The target is a DUF1499 domain-containing protein from Rhodohalobacter sp.

Target sequence: MAVYFPLQGSQTSDIPSNPQMHPDIEECPDSPNCIVVSKRFETEADQLYEFLEKAIADLNPHESEADLSELKIKSVFKIPLFGFKDDVLAIVEADGANSVVHIKSSSRVGYSDLGVNRRRVKKIFRKLESYLIVLNNSD

Starting antibody Fv, numbered sequentially along each chain: VH: EVQLVESGGGLVQPGGSLRLSCAASGFTTSIKSLHWVRQAPGKGLEWVAYISTVWGKESYADSVKGRFTISADTSKNTAYLQMNSLRAEDTAVYYCARNNVGGFGYFAYWGQGTLVTVSS VL: DIQMTQSPSSLSASVGDRVTITCRASQSITYRLAWYQQKPGKAPKLLIYSAIFLQSGVPSRFSGSRSGTDFTLTISSLQPEDFATYYCQQYFKDIYTFGQGTKVEIK

Backbone model:
Amino acid sequence: MAVYFPLQGSQTSDIPSNPQMHPDIEECPDSPNCIVVSKRFETEADQLYEFLEKAIADLNPHESEADLSELKIKSVFKIPLFGFKDDVLAIVEADGANSVVHIKSSSRVGYSDLGVNRRRVKKIFRKLESYLIVLNNSD
Amino acid sequence: EVQLVESGGGLVQPGGSLRLSCAASGFTTSIKSLHWVRQAPGKGLEWVAYISTVWGKESYADSVKGRFTISADTSKNTAYLQMNSLRAEDTAVYYCARNNVGGFGYFAYWGQGTLVTVSS
Amino acid sequence: DIQMTQSPSSLSASVGDRVTITCRASQSITYRLAWYQQKPGKAPKLLIYSAIFLQSGVPSRFSGSRSGTDFTLTISSLQPEDFATYYCQQYFKDIYTFGQGTKVEIK
């Protein structure tokens, strides 16, 4: 049975209305090895992007290339078994004084990823949330 | 051992053209992005150009816009700097430079440099 | 355009001295600043990235700091091999700018 990621188009009550998907991120196919998540943060876009850059780098990608002016990162993660590769596209955009991050993580081949892409995105968001907590407490 | 090796420098007359190459070896992945930085004799460092083949982006210092073109051939693991309409102020040692995976905009790896002299 | 004003342009110091070099950015660049050391006839060597992080293999006597748009490179105890020219470099957006350089001469 395919497992869909319902986070697309849904949010908790403590997060603003579901952010629109970014036009430069293609929808996932009907496949459990692809996830797209968008989340709003109460910090300005350049700051969120610096946190995002660090969060992704800390996951030791095989390749990672930034577009600093457009606040985008493309990364490739290499799965140890058989050298399979996952692609990550992350984009930060301004939302007034705040910001939204959009993250797509998907496998290049296969159907099931045993939750790897979902876990990677969860790790990235938890790192972003922890950096924001530290930033607010240092005020 | 990771290396960047520049080549193609030499003596050229004002108004002339020259093409520099930067060959990369020993890196785990092919070149996806690269910078050129120059240094005139006895002077400081000046960033010249940047390319990212991943994002399809190029950027240039104002001093070289319209005259220089950066490009890359990932299959040859080589980047290029095409320099046209050369002027005396373009005389410099030209370095190519890049960073590790996950670092952007600063330069952990540098070539040895290639000298370009623009003189009549 | 982001201008990087580096000072001093040169200094003389003795082995063991504490040396401080500063760069000022013309606008906020967040922490996107690097420091390089360059010896005569050699390519530059990265010392500090993200304003405060020491590059692998660089001695711990080197450190970086930020206060707003002011950035500082400190050598806590100057060694004979630290005789060189030092540059800051910003990388905030698609344009990358170096400071003018600081030549450190040993008395």
């Amino acid at each position: 049975m395919a497992v869909y990621f319902p986070l697309q188009g849904s949010q908790t009550s403590d997060i603003p209305s579901n952010p629109q998907m970014h036009p430069d991120i293609e929808e996932c196919p009907d496949s459990p090895n692809c996830i797209v998540v968008s989340k709003r943060f109460e910090t300005e876009a350049d700051q969120l992007y610096e946190f995002l850059e660090k969060a992704i780098a800390d996951l030791n990608p095989h390749e990672s290339e930034a577009d600093l002016s457009e606040l985008k990162i493309k990364s490739v993660f290499k799965i140890p078994l058989f050298g399979f590769k996952d692609d990550v596209l992350a984009i930060v955009e301004a939302d007034g004084a705040n910001s939204v991050v959009h993250i797509k993580s998907s496998s290049r081949v296969g159907y099931s990823d045993l939750g790897v892409n979902r876990r990677r995105v969860k790790k990235i968001f938890r790192k972003l949330e922890s950096y924001l907590i530290v930033l607010n407490n240092s005020d | 051992e990771v290396q960047l090796v520049e080549s193609g420098g030499g003596l050229v007359q004002p108004g002339g053209s020259l093409r520099l190459s930067c060959a990369a070896s020993g890196f785990t992945t092919s070149i996806k992005s690269l910078h050129w930085v120059r240094q005139a004799p006895g002077k400081g460092l000046e960033w010249v150009a940047y390319i990212s083949t991943v994002w399809g982006k190029e950027s240039y210092a104002d001093s070289v816009k319209g005259r220089f073109t950066i490009s890359a051939d990932t299959s040859k693991n080589t980047a290029y700097l095409q320099m046209n309409s050369l002027r005396a102020e373009d005389t410099a040692v030209y370095y190519c430079a890049r960073n590790n995976v996950g670092g952007f905009g600063y330069f952990a790896y540098w070539g040895q440099g290639t000298l370009v002299t623009v003189s009549s | 355009d982001i201008q990087m004003t580096q000072s001093p342009s040169s200094l003389s110091a003795s082995v063991g001295d504490r040396v401080t070099i500063t760069c000022r950015a013309s606008q906020s660049i967040t922490y996107r600043l690097a420091w390089y050391q360059q010896k005569p006839g050699k390519a530059p060597k990265l010392l500090i990235y993200s304003a405060i992080f020491l590059q692998s293999g660089v001695p711990s006597r080197f450190s970086g700091s930020r206060s707003g748009t002011d950035f500082t490179l400190t050598i806590s105890s100057l060694q004979p091999e630290d005789f060189a020219t030092y540059y800051c470099q910003q990388y905030f957006k698609d344009i990358y700018t170096f400071g003018q350089g600081t030549k450190v001469e040993i008395k």

Every structure and outcome here is a computed prediction of the interface, and none was measured in a lab.

## Mutant 1: Heavy 52 and light 92

With heavy-chain S52Y and light-chain F92M, the design ranked far below the starting antibody, which stayed the parent. In that parent, S52 in CDR-H2 only grazed target E65, and F92 in CDR-L3 lay against target D46. The mutant could not be placed on the target with confidence. A tyrosine may be too bulky for the serine's spot, but either mutation could have been responsible.

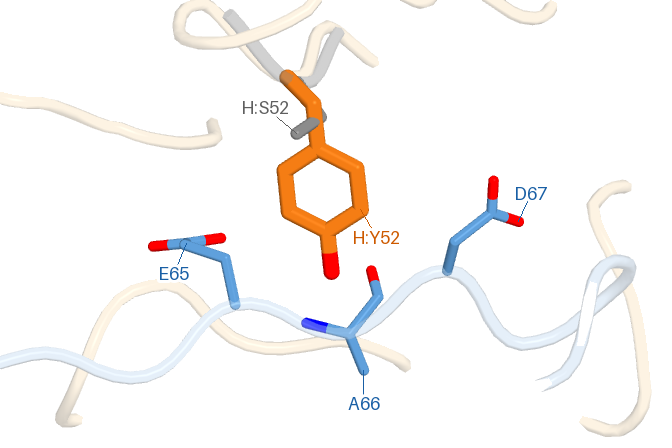
Heavy-chain S52Y laid onto the parent's pose near target E65, A66 and D67, with the old side chain gray, the new one orange and target residues blue. The close-ups each come from a single predicted structure, whose polar contacts are dashed; the text goes by what most predictions agree on, which may be fewer bonds.

## Mutant 2: Heavy 29 and 54

The predicted effect of heavy-chain T29I and V54P was strongly negative. T29 in CDR-H1 had rested on target H62 and E63, and V54 in CDR-H2 on target E65 and K74, all strand residues. No reliable pose emerged. Isoleucine removes a hydroxyl from a polar patch, and proline restricts the loop's backbone, so both are plausible causes.

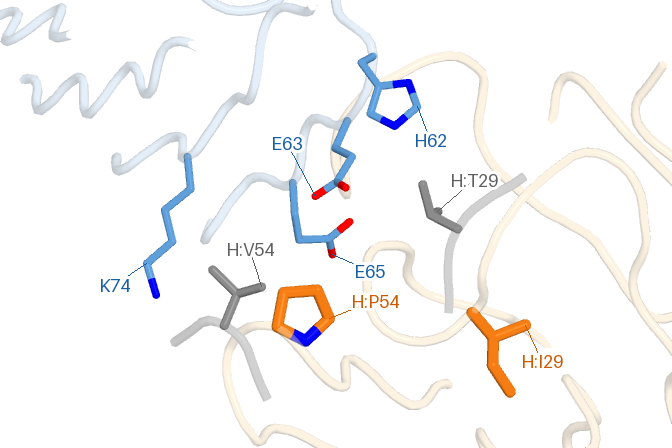
Heavy-chain V54P and T29I with target H62, E63, E65 and K74.

## Mutant 3: Heavy 54 and light 31

Heavy-chain V54Y with light-chain Y31V left the ranking about level, and the parent was retained. Y54 covered target E65 and K74, as valine had. In CDR-L1, V31 leaned on target Q47, where tyrosine had only brushed target E50.

Heavy-chain G102 gained backbone hydrogen bonds to target S64 and A66, and light-chain R32 gained a salt bridge to target D46. However, heavy-chain V101 left target P61 and E63, and light-chain T30 lost its hydrogen bond to target E50. These changes may have cancelled out.

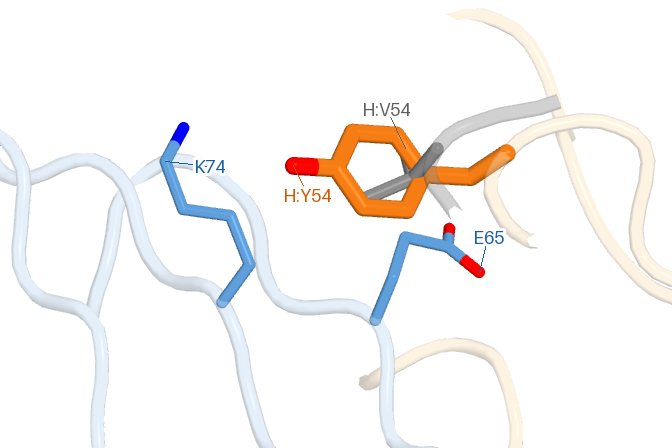
Heavy-chain V54Y beside target E65 and K74.

## Mutant 4: Heavy 54 and light 50

Combining heavy-chain V54F with light-chain S50T ranked higher, and this became the parent. F54 offered a broad ring to the aliphatic stems of target E65 and K74. In CDR-L2, T50 reached E50 on the target helix, whereas serine had made no lasting contact.

Light-chain R32 gained a hydrogen bond to the backbone of target D46. Heavy-chain G102 again paired with the target strand at the cost of V101's contacts with P61 and E63, but that also happened in mutant 3, so it probably doesn't explain the gain alone.

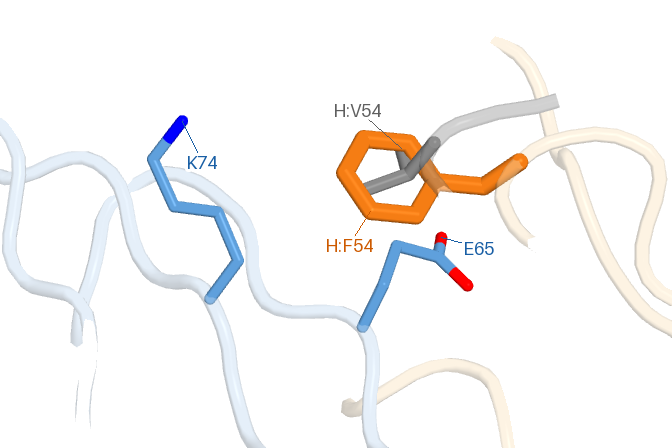
Heavy-chain V54F with target E65 and K74.

## Mutant 5: Heavy 52 and light 49

Heavy-chain S52V and light-chain Y49L sent the design far down the ranking. Y49, a framework residue, had packed against target K54 and hydrogen-bonded to it, while S52 hardly met target E65. The mutant's pose was uncertain. Both mutations remove a hydroxyl near a charged target residue, and valine also adds a branch where there may be little room.

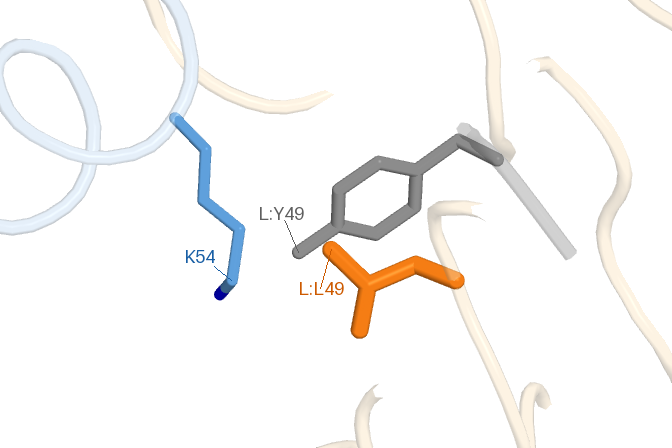
Light-chain Y49L next to target K54.

## Mutant 6: Heavy 52 and 102

For heavy-chain S52T and G102V, the predicted effect was sharply negative. G102 in CDR-H3 had joined backbone to backbone with target S64 and A66, and the mutant found no dependable pose. Valine could obstruct such a close approach. Yet this was also another failed replacement of S52, this time with the hydroxyl preserved, so crowding there is possible too.

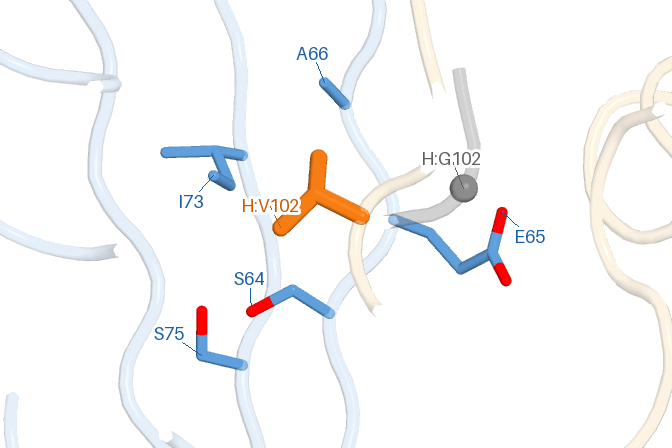
Heavy-chain G102V laid onto the parent's pose, with target S64, E65, A66, I73 and S75.

## Mutant 7: Heavy 104 and light 96

Heavy-chain F104Q paired with light-chain Y96K ranked higher and was carried forward. F104 in CDR-H3 had touched target E53, A57 and A66, and glutamine kept only E53. Light-chain position 96 in CDR-L3 skimmed target L68 before and after, and light-chain R32 added packing against target D46.

The contacts don't readily explain the gain. A polar glutamine and an extra positive charge may suit this acidic surface, but neither was tested alone.

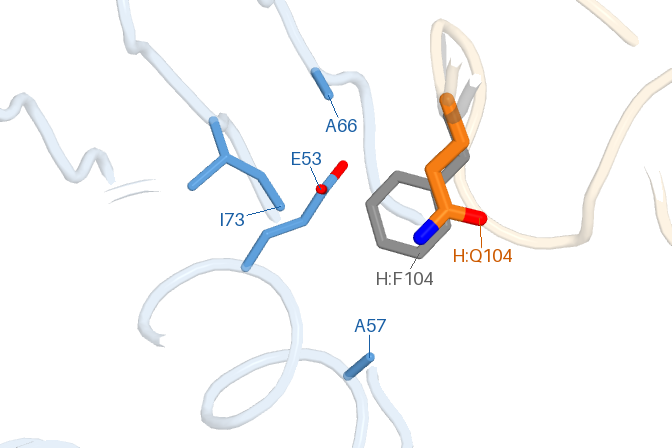
Heavy-chain F104Q among target E53, A57, A66 and I73.

## Mutant 8: Heavy 30 and 101

The predicted effect of heavy-chain S30P and V101L was positive, making this the new parent. V101 in CDR-H3 had been touching only target S64. The longer leucine also reached target A57 and P61, apparently filling a nonpolar patch between helix and strand.

Neither serine nor proline at heavy-chain 30 engaged the target, though proline might stiffen CDR-H1. The gain came despite heavy-chain T29 losing a hydrogen bond to target E63 and heavy-chain Q104 leaving target E53.

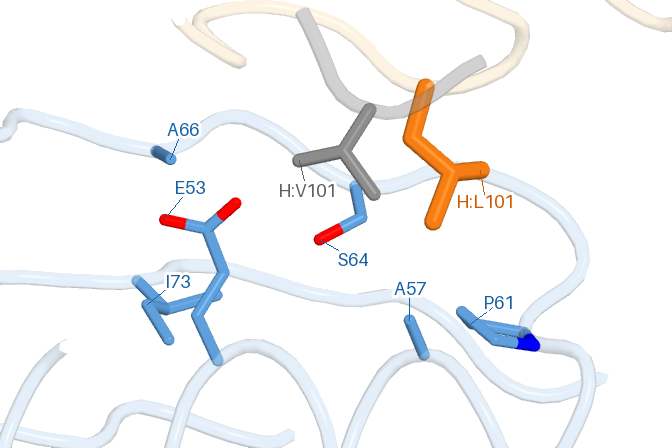
Heavy-chain V101L with target E53, A57, P61, S64, A66 and I73.

## Mutant 9: Heavy 54 and 55

Changing heavy-chain F54H and W55N together ranked much lower. In the parent, W55 spread across target E65, A66, D67, K72 and K74 and hydrogen-bonded to the A66 backbone, with F54 alongside. The mutant yielded no trustworthy pose. Smaller, more polar side chains probably could not replace that aromatic cover on the strands.

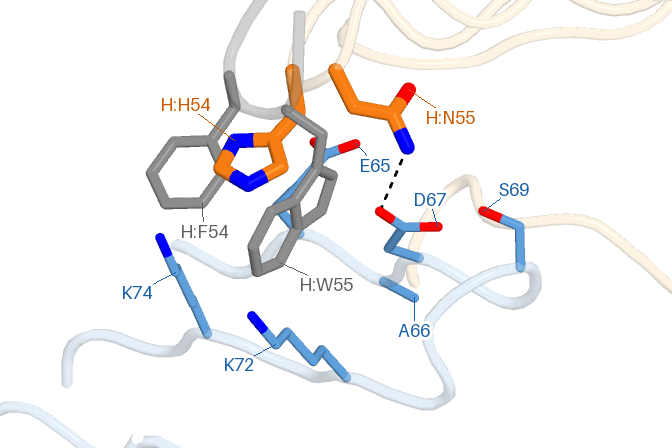
Heavy-chain W55N and F54H with target E65, A66, D67, S69, K72 and K74.

## Mutant 10: Heavy 103 and light 94

Heavy-chain G103T plus light-chain D94G had a large negative predicted effect. G103 in CDR-H3 had lightly touched target E65, A66 and L68, while threonine brushed only A66. D94 in CDR-L3 had hydrogen-bonded to target S69 despite lying near the like charge of target D67. Glycine removed that repulsion, but also the bond.

Light-chain T50, Y91 and K93 lost packing on target F51, E50 and S69, respectively, suggesting that the disturbance spread beyond the mutated sites.

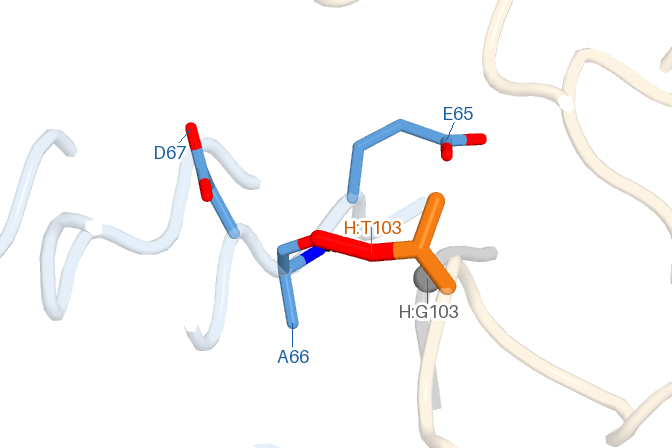
Heavy-chain G103T near target E65, A66 and D67.

## Mutant 11: Heavy 101 and light 53

The design ranked lower with heavy-chain L101A and light-chain F53R. Alanine gave up leucine's packing for a backbone hydrogen bond to target A66. In CDR-L2, F53 had nestled against target F51, K54 and Y131, whereas arginine made a hydrogen bond to target Q47 and a salt bridge to target E50.

The pose shifted, and heavy-chain T29 came off target H62 and E63. The new polar contacts apparently did not repay the lost nonpolar packing.

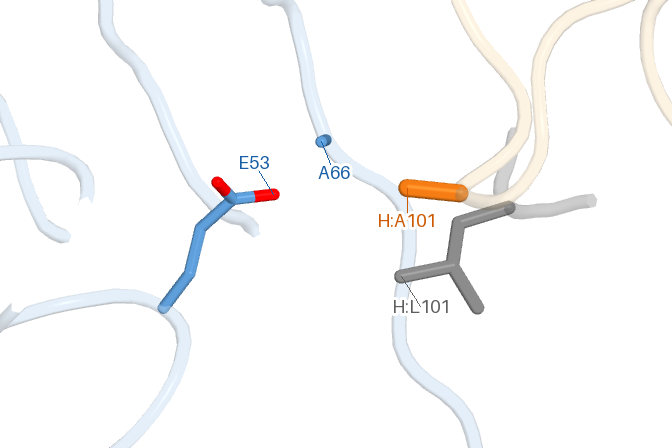
Heavy-chain L101A near target E53 and A66, with the parent laid onto the new pose.

## Mutant 12: Heavy 32 and light 53

Heavy-chain K32S with light-chain F53Y fell far below the parent. K32 in CDR-H1 had formed a salt bridge with target E63 and packed on target E65, but serine offered only a hydrogen bond to E65. Y53 held none of phenylalanine's contacts, perhaps because its hydroxyl fitted poorly there. Light-chain T50 and Y91 also lost hydrogen bonds to target E50, so both chains gave up ground.

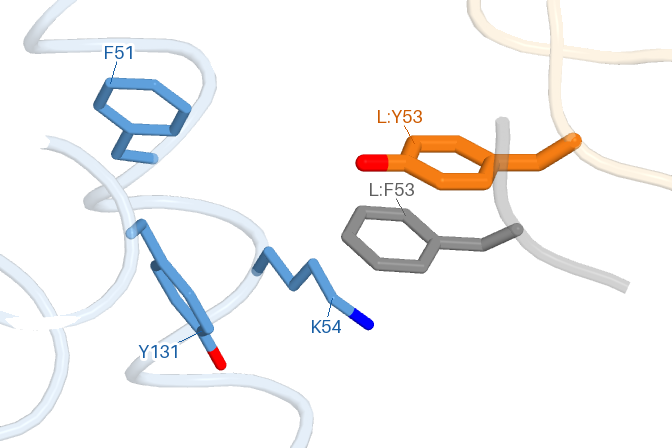
Light-chain F53Y with target F51, K54 and Y131.

## Mutant 13: Heavy 55 and light 31

The predicted effect was heavily negative for heavy-chain W55N and light-chain Y31K. Asparagine only grazed target S69, leaving tryptophan's broad footprint behind. Y31 had packed on target Q47, F51 and L135, and lysine retained just L135.

The antibody moved, breaking the heavy-chain K32 salt bridge to target E63 and the heavy-chain S33 hydrogen bond to target E65. Together with mutant 9, this suggests that W55 is an anchor, though it was never changed alone.

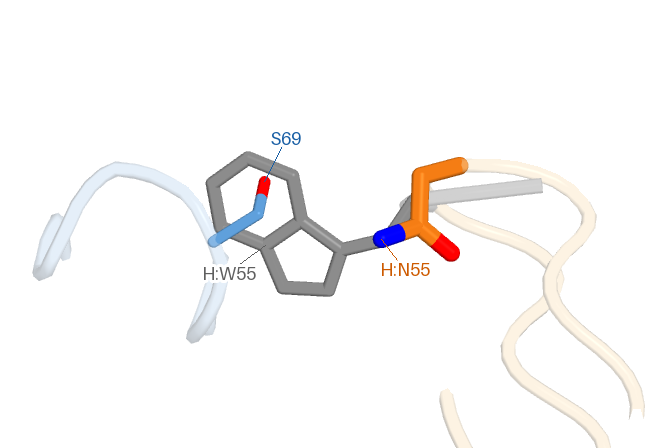
Heavy-chain W55N near target S69, with the parent laid onto the new pose.

## Mutant 14: Heavy 102 and light 91

Heavy-chain G102Y and light-chain Y91D lowered the ranking. Y102 packed on target K54 and A57 and hydrogen-bonded to target D58, but glycine's backbone pairing with the strand was gone. Neighboring heavy-chain L101 lost target A57 and S64.

In CDR-L3, Y91 had packed against and hydrogen-bonded to target E50, while aspartate merely brushed target L68. An acid is probably a poor partner for that glutamate.

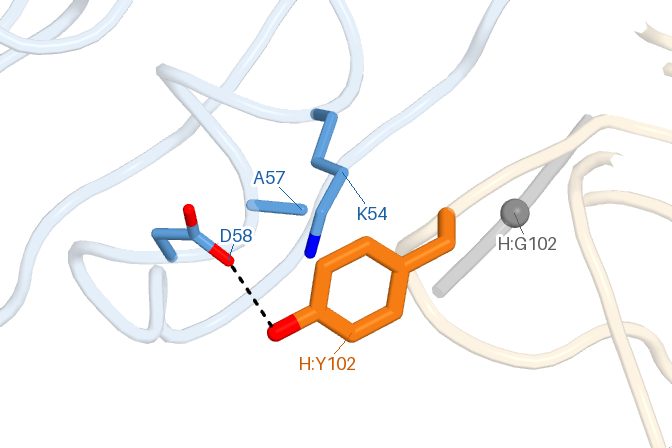
Heavy-chain G102Y with target K54, A57 and D58, the parent laid onto the new pose.

## Mutant 15: Heavy 54 and 102

A mutant carrying heavy-chain F54Y and G102N ranked far lower. Y54 still covered target E65 and K74. N102 preserved the backbone bonds to target S64 and A66 and added packing and a hydrogen bond to E65, while heavy-chain S33 lost its own bond to E65. Asparagine may have displaced that partner, but so modest an exchange hardly explains the size of the drop.

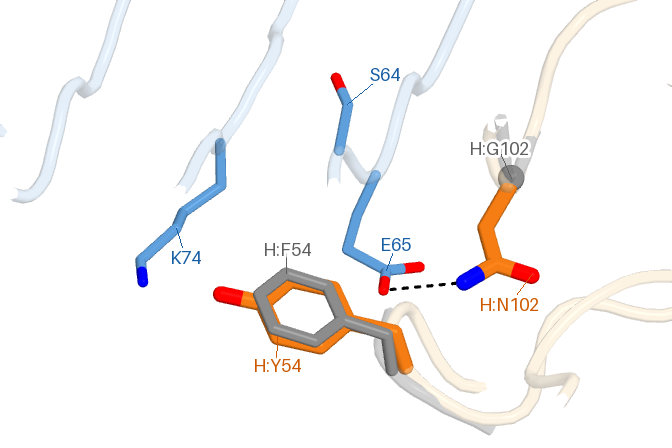
Heavy-chain G102N and F54Y with target S64, E65 and K74.

## Mutant 16: Heavy 58 and light 30

The predicted effect of heavy-chain E58T and light-chain T30V was neutral, so the parent stayed. Heavy-chain position 58 in CDR-H2 had no steady hold on the target in either form. In CDR-L1, valine rested on target D46 and Q47 just as the similarly shaped threonine had, suggesting that the hydroxyl was dispensable.

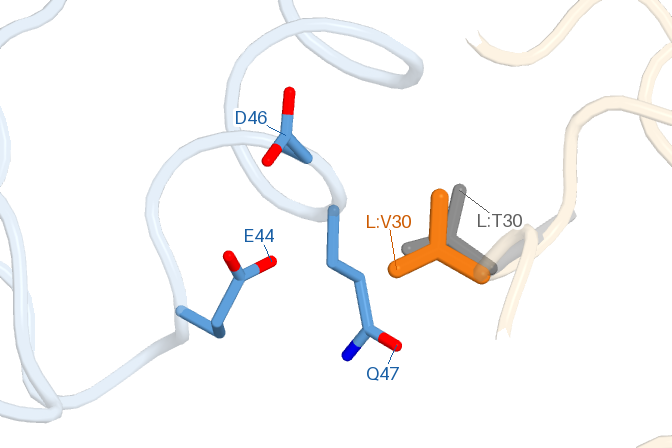
Light-chain T30V beside target E44, D46 and Q47.

## Mutant 17: Heavy 54 and light 49

With heavy-chain F54H and light-chain Y49H, the design ranked lower. H54 kept the contacts with target E65 and K74, but H49 no longer reached target K54. Light-chain T50 let go of target E50, which bonded instead to light-chain T30 and Y31. The shorter ring at 49 may have loosened the fit on the helix, although H54 could also have contributed.

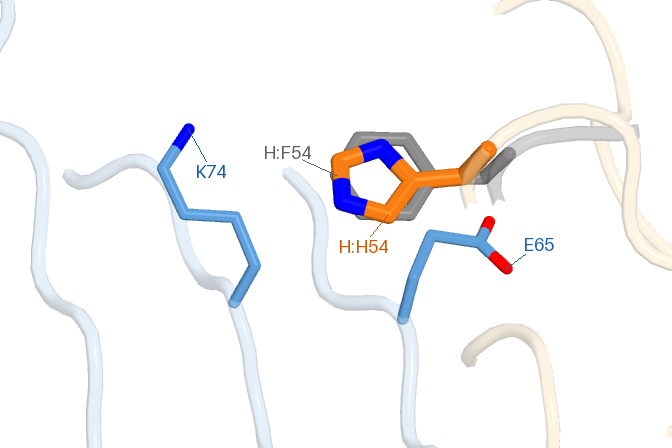
Heavy-chain F54H against target E65 and K74.

## What this target wants

Mutant 8 was the best design, ranking far above the start with a confidently predicted interface. It carried heavy-chain S30P, V54F, V101L and F104Q, and light-chain S50T and Y96K.

Final sequence: VH: EVQLVESGGGLVQPGGSLRLSCAASGFTTPIKSLHWVRQAPGKGLEWVAYISTFWGKESYADSVKGRFTISADTSKNTAYLQMNSLRAEDTAVYYCARNNLGGQGYFAYWGQGTLVTVSS VL: DIQMTQSPSSLSASVGDRVTITCRASQSITYRLAWYQQKPGKAPKLLIYTAIFLQSGVPSRFSGSRSGTDFTLTISSLQPEDFATYYCQQYFKDIKTFGQGTKVEIK

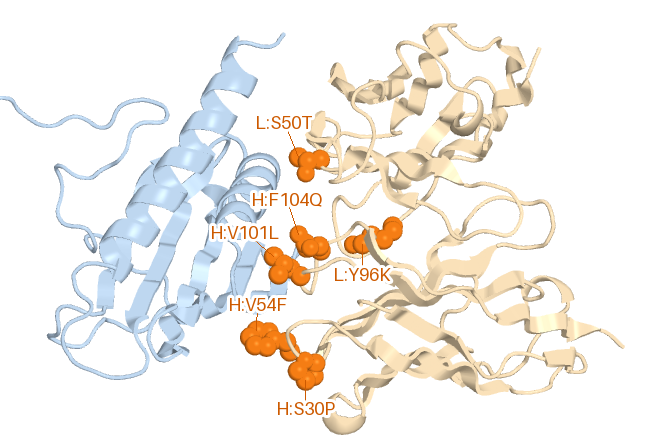
The final complex, with the target pale blue, the binder pale orange and side chains that differ from the start as orange spheres.

Every mutant changed a pair of residues, so preferences at single positions remain inferences.

Along the target's strands, the predictions favored heavy-chain aromatics, F54 and W55, over E65 and K74. They also favored polar partners for the acids: heavy-chain K32 for target E63, S33 for E65 and K57 for D67. In CDR-H3, they favored a leucine-sized hydrophobe at 101 against target A57 and P61, and glycine at 102 pairing with the backbone of target S64 and A66.

On the helical side, the favored light chain placed a positive charge, R32, by target D46 and E50, with the hydroxyls of T50 and Y91 also on E50. Its Y31, Y49 and F53 rings covered the patch formed by target F51, K54, Y131 and L135.

The predictions argued against enlarging heavy-chain S52, G102 or G103, shrinking heavy-chain W55 or L101, removing the charge of heavy-chain K32, or placing an acid at light-chain 91. Above all, they favored keeping nonpolar and aromatic packing over trading it for extra polar contacts.